Side-chain chemistry of a minibinder against a bacterial deaminase domain

The chemical problem at this site is that greasy side chains, charged side chains and backbone polar groups sit close together, across helix, strand and loop. A binder has to cover the nonpolar parts without leaving buried polar groups short of partners. The target is a bacterial CMP/dCMP-type deaminase domain-containing protein, and the binder is an 81-residue helical miniprotein.

Target sequence: MNISWDQYFINIAKQVATKSKDPSSQVGCVIVTKDNRPVSFGYNGFVAGCDEHHMTLERPMKYHLVIHAEMNALLFAERNVRGHKFYCTHGPCENCLKHLMQAGVGEIIYDSPGIIKERGTPEQKDAIKRLLLAKNIICRNLNGKSYLEEIF

Starting binder: SEAEQRFVEDAKNNKVAEAQSRFEELKKVGAPGDIKRVDKMLKDFQKFVPGITPENAIEGYSIYVAVMTAINDGLQAAAEQ

The predicted pose of the binder on its target:
Amino acid sequence: MNISWDQYFINIAKQVATKSKDPSSQVGCVIVTKDNRPVSFGYNGFVAGCDEHHMTLERPMKYHLVIHAEMNALLFAERNVRGHKFYCTHGPCENCLKHLMQAGVGEIIYDSPGIIKERGTPEQKDAIKRLLLAKNIICRNLNGKSYLEEIF
Amino acid sequence: SEAEQRFVEDAKNNKVAEAQSRFEELKKVGAPGDIKRVDKMLKDFQKFVPGITPENAIEGYSIYVAVMTAINDGLQAAAEQ
């Protein structure tokens, strides 16, 4: 039985997420071409190669030290990401969304609307709305339900 | 807001035509069940757009996403045949 490509790459993103050391938030991302060839992946974590004795995963300091999975996937891509599919275990925050859009990612597919649905501020949700409506990028779950539909 | 207003204008002017053009691609290669399902979804989108406003712009975006996703899924399935 073949699973869908969307489910397949979300499953890979979930496996990528298992490398995150953050006990409260494990996020994984995979970038693939429209014909399903690999481009990059990333998970949330500290700067690669840093001495972790100087780091902490305790709130609120971790928010200043941890690089988001989406940003890591973009930063480690050694190939053009423009027009490609971006798979993530969780829907993006407004900051990651604008970077994905600036990089020219063609479509964003997530499994769960994540932290933005549960704890997103009105300002964060409004920023995401403004970005998605202004750029008209498709941001959706596995079933084609839009990110805006899920966080509002 | 201005983002919602601009989406309303874009939906009325461009989004239906874009979806129709992509659906024509699906009709050439797609499975009959996929074509039938997307045809229904596209017709519903076409009926929604004339009444689109800033207040229902999120719903309009969501319908557009669903239509485009269904088209893309059908095209992918056909390419794997």

All structures and binding outcomes here come from computational prediction, and none has been measured. Every replacement is in the binder, and each variant is built on and compared with the current lead, initially the starting design.

1. R22S+G74A is predicted to improve binding and becomes the current lead. Neither position, 22 in helix 1 or 74 in helix 3, keeps in contact with the target before or after. Alanine favors a helix more than glycine does, so a steadier helix 3 is a plausible reason, but the two replacements arrive together and neither can take the credit.

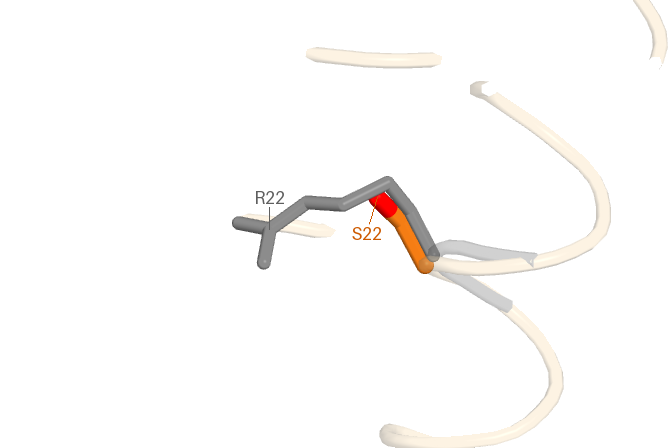
R22S, with no target residue close enough to draw; close-ups show the old side chain in gray, the new one in orange and target residues in blue. In every panel, a dashed line is a polar contact in that particular model; some don't hold up in repeat predictions, and the text doesn't count them.

2. Y61G+T69K scores far below the current lead and is dropped. Both positions are in helix 3. Y61 lies against target L132, L133, S146 and L148 and hydrogen-bonds to the backbone of I137 and C139, while T69 hydrogen-bonds to target R140 and touches G144. The variant cannot be placed reliably on the target. Glycine removes the entire tyrosine side chain and lysine brings positive charge near an arginine, so either could be responsible.

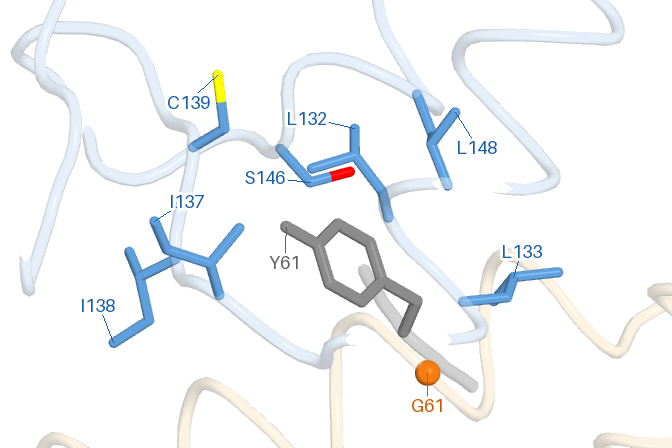
Y61G beside target L132, L133, I137, I138, C139, S146 and L148.

3. K36A leaves predicted binding essentially unchanged and is not kept. This helix 2 position has no lasting target contact as lysine or alanine, so the long, charged side chain appears dispensable for recognition.

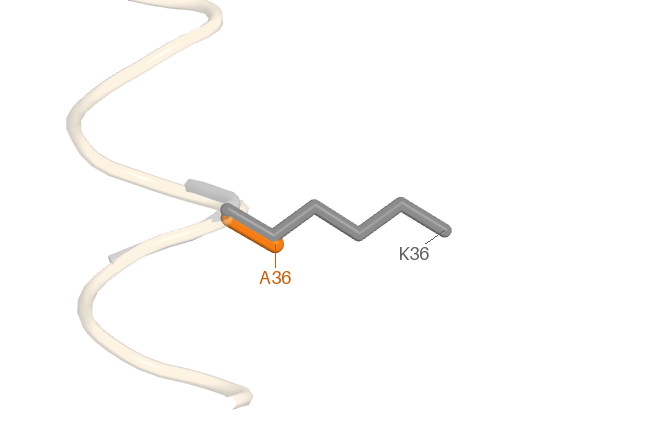
K36A, with no target residue within drawing range.

4. M68L is inferior by the score, so methionine stays. Both side chains reach from helix 3 to target I138, and the contacts alone do not explain the loss. Possibly the flexible, unbranched methionine fits around the isoleucine better than a branched leucine can.

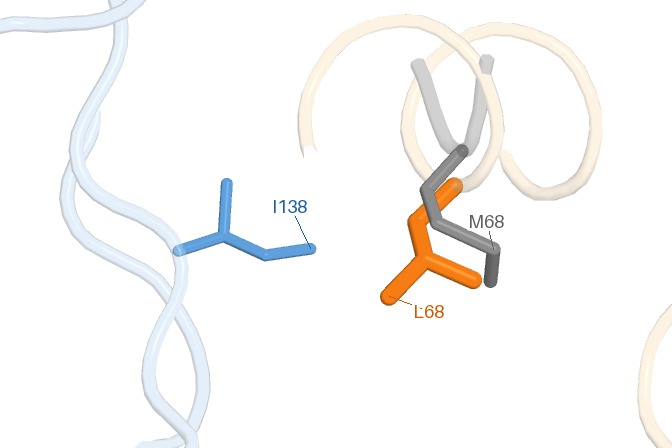
M68L next to target I138.

5. Y61W+Q76H is predicted to impair binding severely and is discarded. In the current lead, Y61 makes its nonpolar contacts and backbone hydrogen bonds, and Q76, farther along helix 3, rests against target W5. The variant has no trustworthy bound structure. Tryptophan is bulkier than tyrosine and has no hydroxyl, which could spoil the fit, although the histidine's share of the loss is unknown.

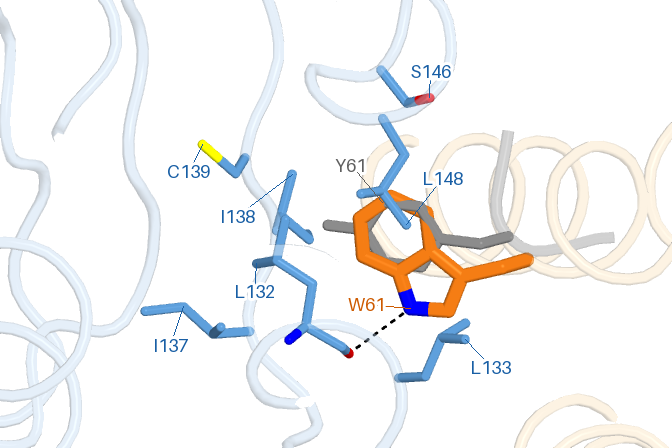
Y61W with target L132, L133, I137, I138, C139, S146 and L148.

6. A3E scores far above the current lead and takes its place. A3, early in helix 1, touches target R130, so a new salt bridge would be the natural explanation, but E3 holds no persistent target contact at all. The changes lie elsewhere along the helix. Binder F7 gains contact with target A134, binder A11 meets L133, and the backbone of binder N14 hydrogen-bonds to N136. Meanwhile binder E4 loses its contact and salt bridge with target K129, and binder K15 loses a hydrogen bond to N136. My inference is that helix 1 settles into a more favorable position on the target's nonpolar surface.

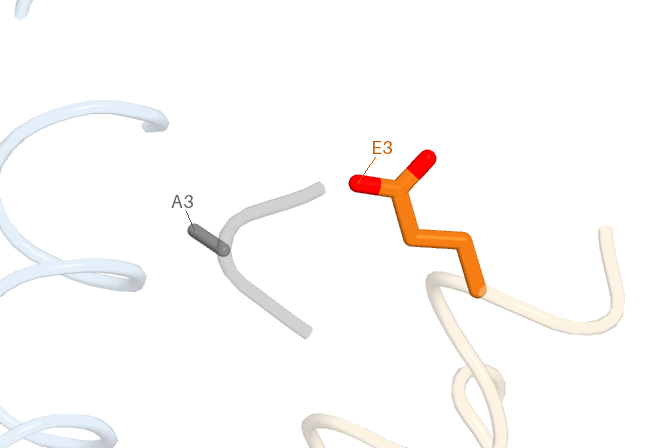
A3E, with the old binder laid onto the new pose and no target residue near enough to show.

7. Y64P+E80N falls far below the current lead in score and is not carried forward. Y64, in helix 3, covers target N136 and I138 and hydrogen-bonds to the I137 backbone. E80, near the end of that helix, hydrogen-bonds to target W5. No dependable binding arrangement emerges for the variant. Proline removes the ring and tends to break a helix, making it the likelier cause, but the pair does not separate the two effects.

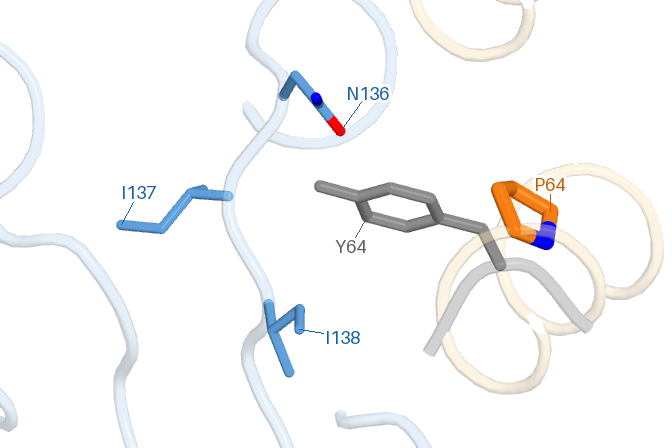
Y64P near target N136, I137 and I138.

8. Y61F is greatly inferior by the score and is rejected. Y61 now sits against target L132, S146 and L148, still bonded to the backbone of I137 and C139. With phenylalanine, the binder's placement becomes uncertain. Since only the hydroxyl is removed, this is good evidence that the ring alone is insufficient. The hydroxyl probably anchors the binder by satisfying target backbone groups that would otherwise be covered without a partner.

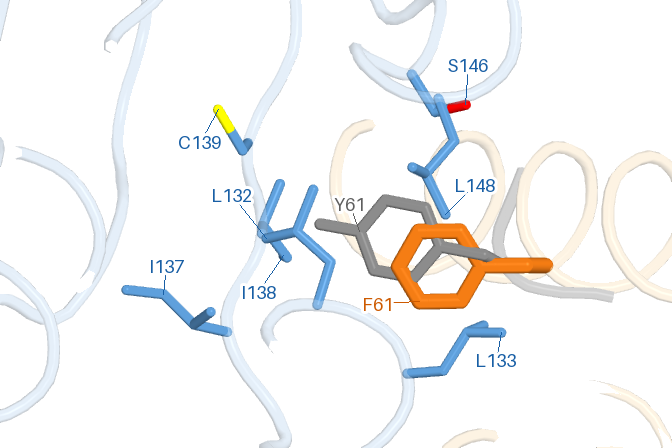
Y61F among target L132, L133, I137, I138, C139, S146 and L148.

9. Y64D is predicted to impair binding by a large margin, and the current lead stands. Aspartate retains none of the tyrosine's contacts with target N136, I137 and I138, and binder K15 also loses a hydrogen bond to the target L133 backbone. A short, charged side chain seems a poor substitute for a ring that can cover an isoleucine and reach the backbone beside it.

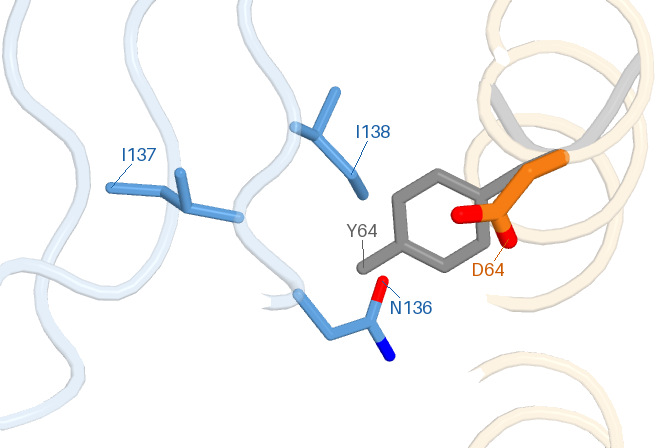
Y64D alongside target N136, I137 and I138.

10. With Y61R, the score drops far below that of the current lead, so tyrosine is retained. The variant yields no reliable complex in which to look for substitutes for the Y61 contacts. Arginine is long and can donate hydrogen bonds, but its charge and flexibility probably suit the space between target L132 and L148 poorly. Hydrogen-bonding capacity alone does not appear to be enough.

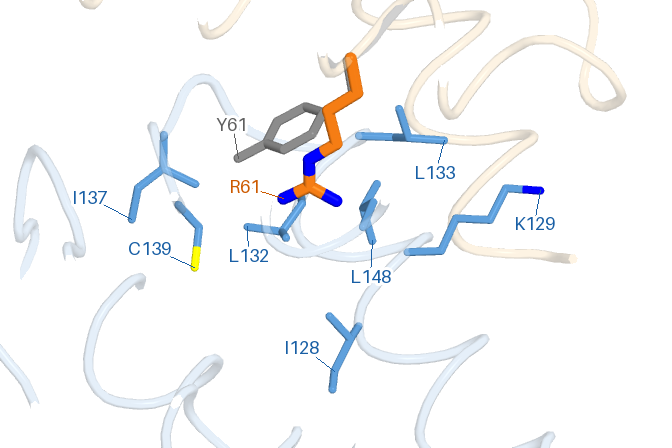
Y61R, with the variant laid onto the earlier design's pose, and target I128, K129, L132, L133, I137, C139 and L148.

11. E18K+P54A scores about level with the current lead and is not adopted. In helix 1, E18 touches and hydrogen-bonds to target N136, whereas K18 only touches it. Loop position 54 just grazes target K129 as either proline or alanine. Binder Y64 shifts its hydrogen bond from the target I137 backbone to that of N136, and binder T69 no longer lies against target R140. These details seem negotiable, although opposing effects of the two replacements could cancel.

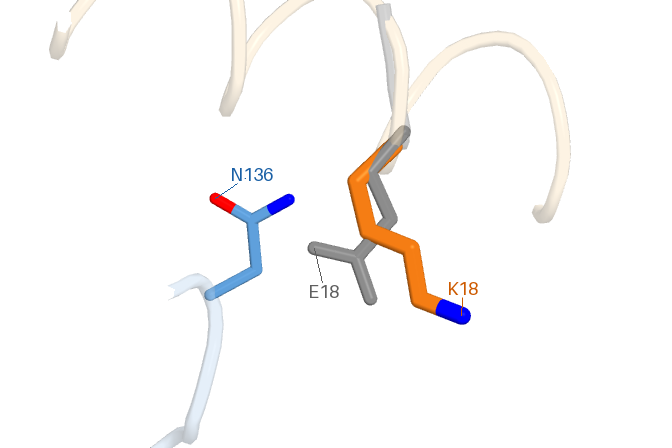
E18K beside target N136.

12. Y61I is predicted to impair binding heavily and is set aside. Isoleucine is nonpolar, like the target leucines around Y61, but it is shorter, branches close to the backbone and has no group to bond to target I137 and C139. Again the complex cannot be modelled with confidence, consistent with a need for both the shape and the polar tip of tyrosine.

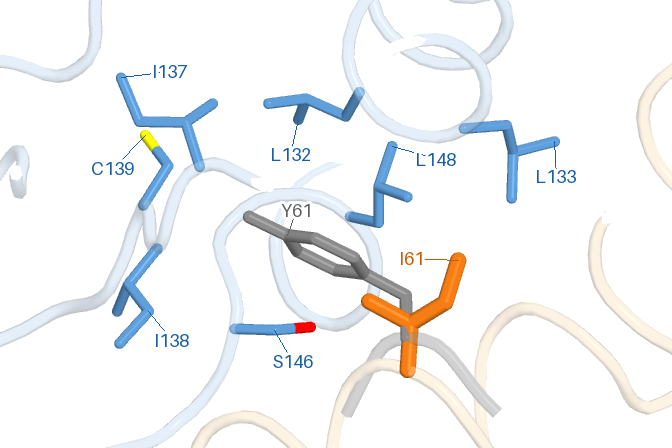
Y61I with target L132, L133, I137, I138, C139, S146 and L148.

13. Y64G ends up far inferior by the score and is also dropped. Glycine loses all the tyrosine's contacts with target N136, I137 and I138, and the surroundings rearrange. Binder K15, A57 and I58 pick up contacts with target N136, L133 and K129, respectively. In exchange, binder A11 leaves L133, and the hydrogen bonds from binder N14 to N136 and from K15 to the L132 backbone disappear. Because glycine and aspartate both fare badly, loss of the tyrosine side chain is a better common explanation than added charge.

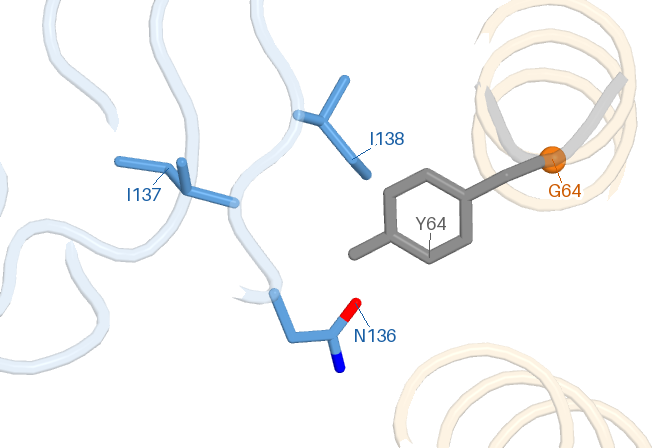
Y64G by target N136, I137 and I138.

14. S62A makes no appreciable difference to predicted binding, and serine stays. From helix 3, S62 hydrogen-bonds to target S146 and E149, while alanine merely touches E149. Binder I58 gains contact with E149 too, and binder K15 gains a hydrogen bond to target N136. The serine's bonds may be worth little more than bonds to water, or the new contacts may compensate.

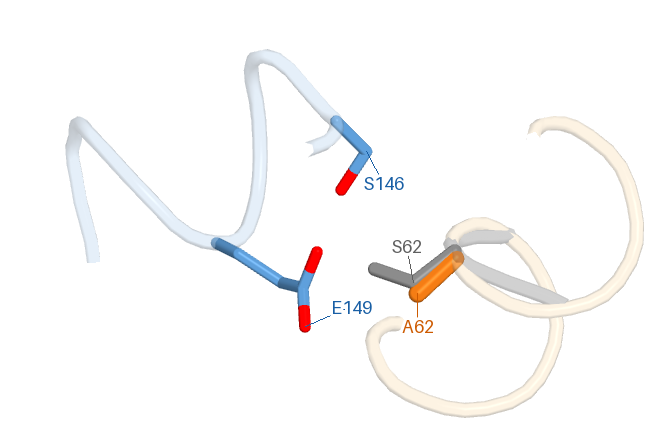
S62A next to target S146 and E149.

15. K12E is superior by the score and becomes the current lead. Neither side chain at this helix 1 position maintains a target contact, but binder K15 gains a hydrogen bond to target N136 and binder I58 gains contact with target K129. The effect looks indirect. Glutamate could steady K15 one turn away, or reduce repulsion from the target's basic residues, though neither explanation is established.

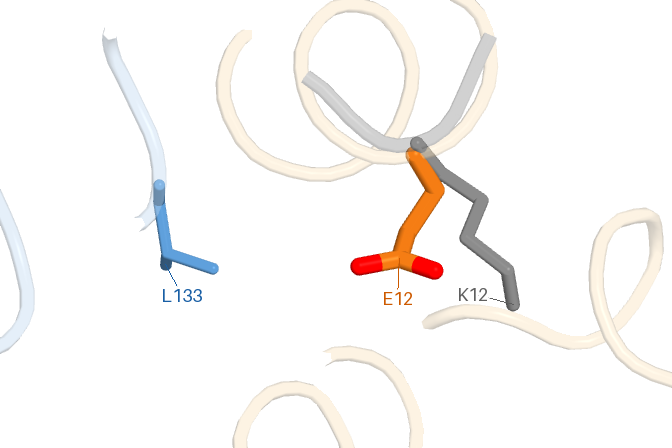
K12E with target L133.

16. S1G scores much the same as the current lead and is not kept. The binder's first residue lies in a loop and has no sustained target contact in either form, so little seems to depend on its side chain.

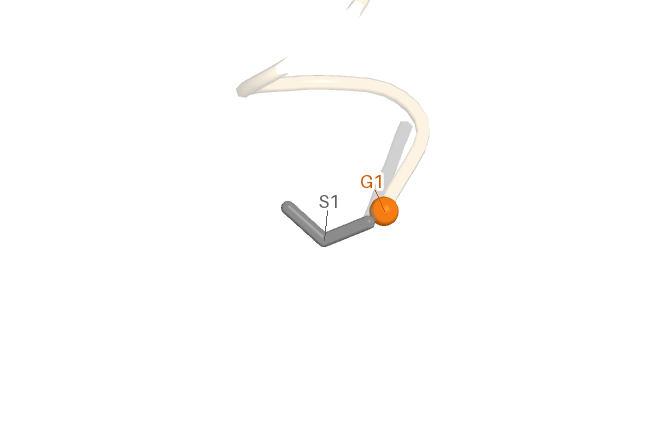
S1G, with no target residue close enough to appear.

The best design overall is variant 15, carrying A3E+K12E+R22S+G74A. It scores far above the starting design, and its interface is predicted with confidence.

Final binder: SEEEQRFVEDAENNKVAEAQSSFEELKKVGAPGDIKRVDKMLKDFQKFVPGITPENAIEGYSIYVAVMTAINDALQAAAEQ

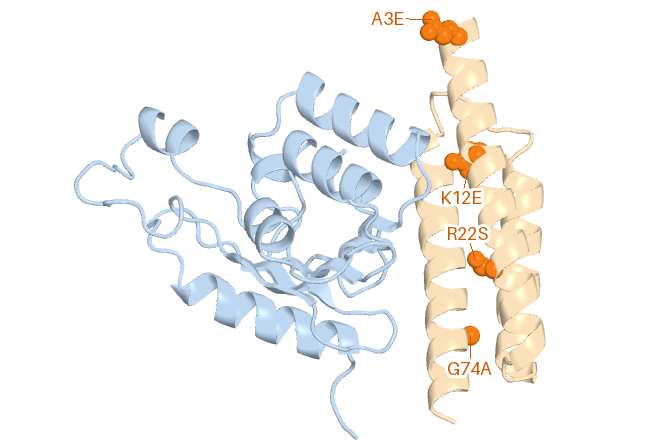
The whole final complex, with the target in pale blue, the binder in pale orange and side chains that differ from the start as orange spheres.

For this target, the predictions favor two tyrosines on binder helix 3. Y61 sets its ring against target L132, S146 and L148 and bonds to the backbone of I137 and C139; even phenylalanine scores far lower there. Y64 covers target N136 and I138, and aspartate or glycine in its place is strongly disfavored. At binder position 68, methionine is preferred to leucine against target I138, while position 62 accepts serine or alanine.

Around this center, the final model places nonpolar binder residues F7 and A11 against target L133, I58 against L148 and F152, and V65 against I138. Polar binder residues N14, K15 and E18 bond to target N136, T69 to R140, and E80 to W5. None of these is tested alone, so their individual needs are less certain.

The predictions also favor glutamate at binder positions 3 and 12 and the R22S+G74A pair, none of which makes a lasting target contact. They argue for preserving both tyrosines, avoiding changes that strip the rings or the Y61 hydroxyl, and seeking gains in the residues that may position the binding helices.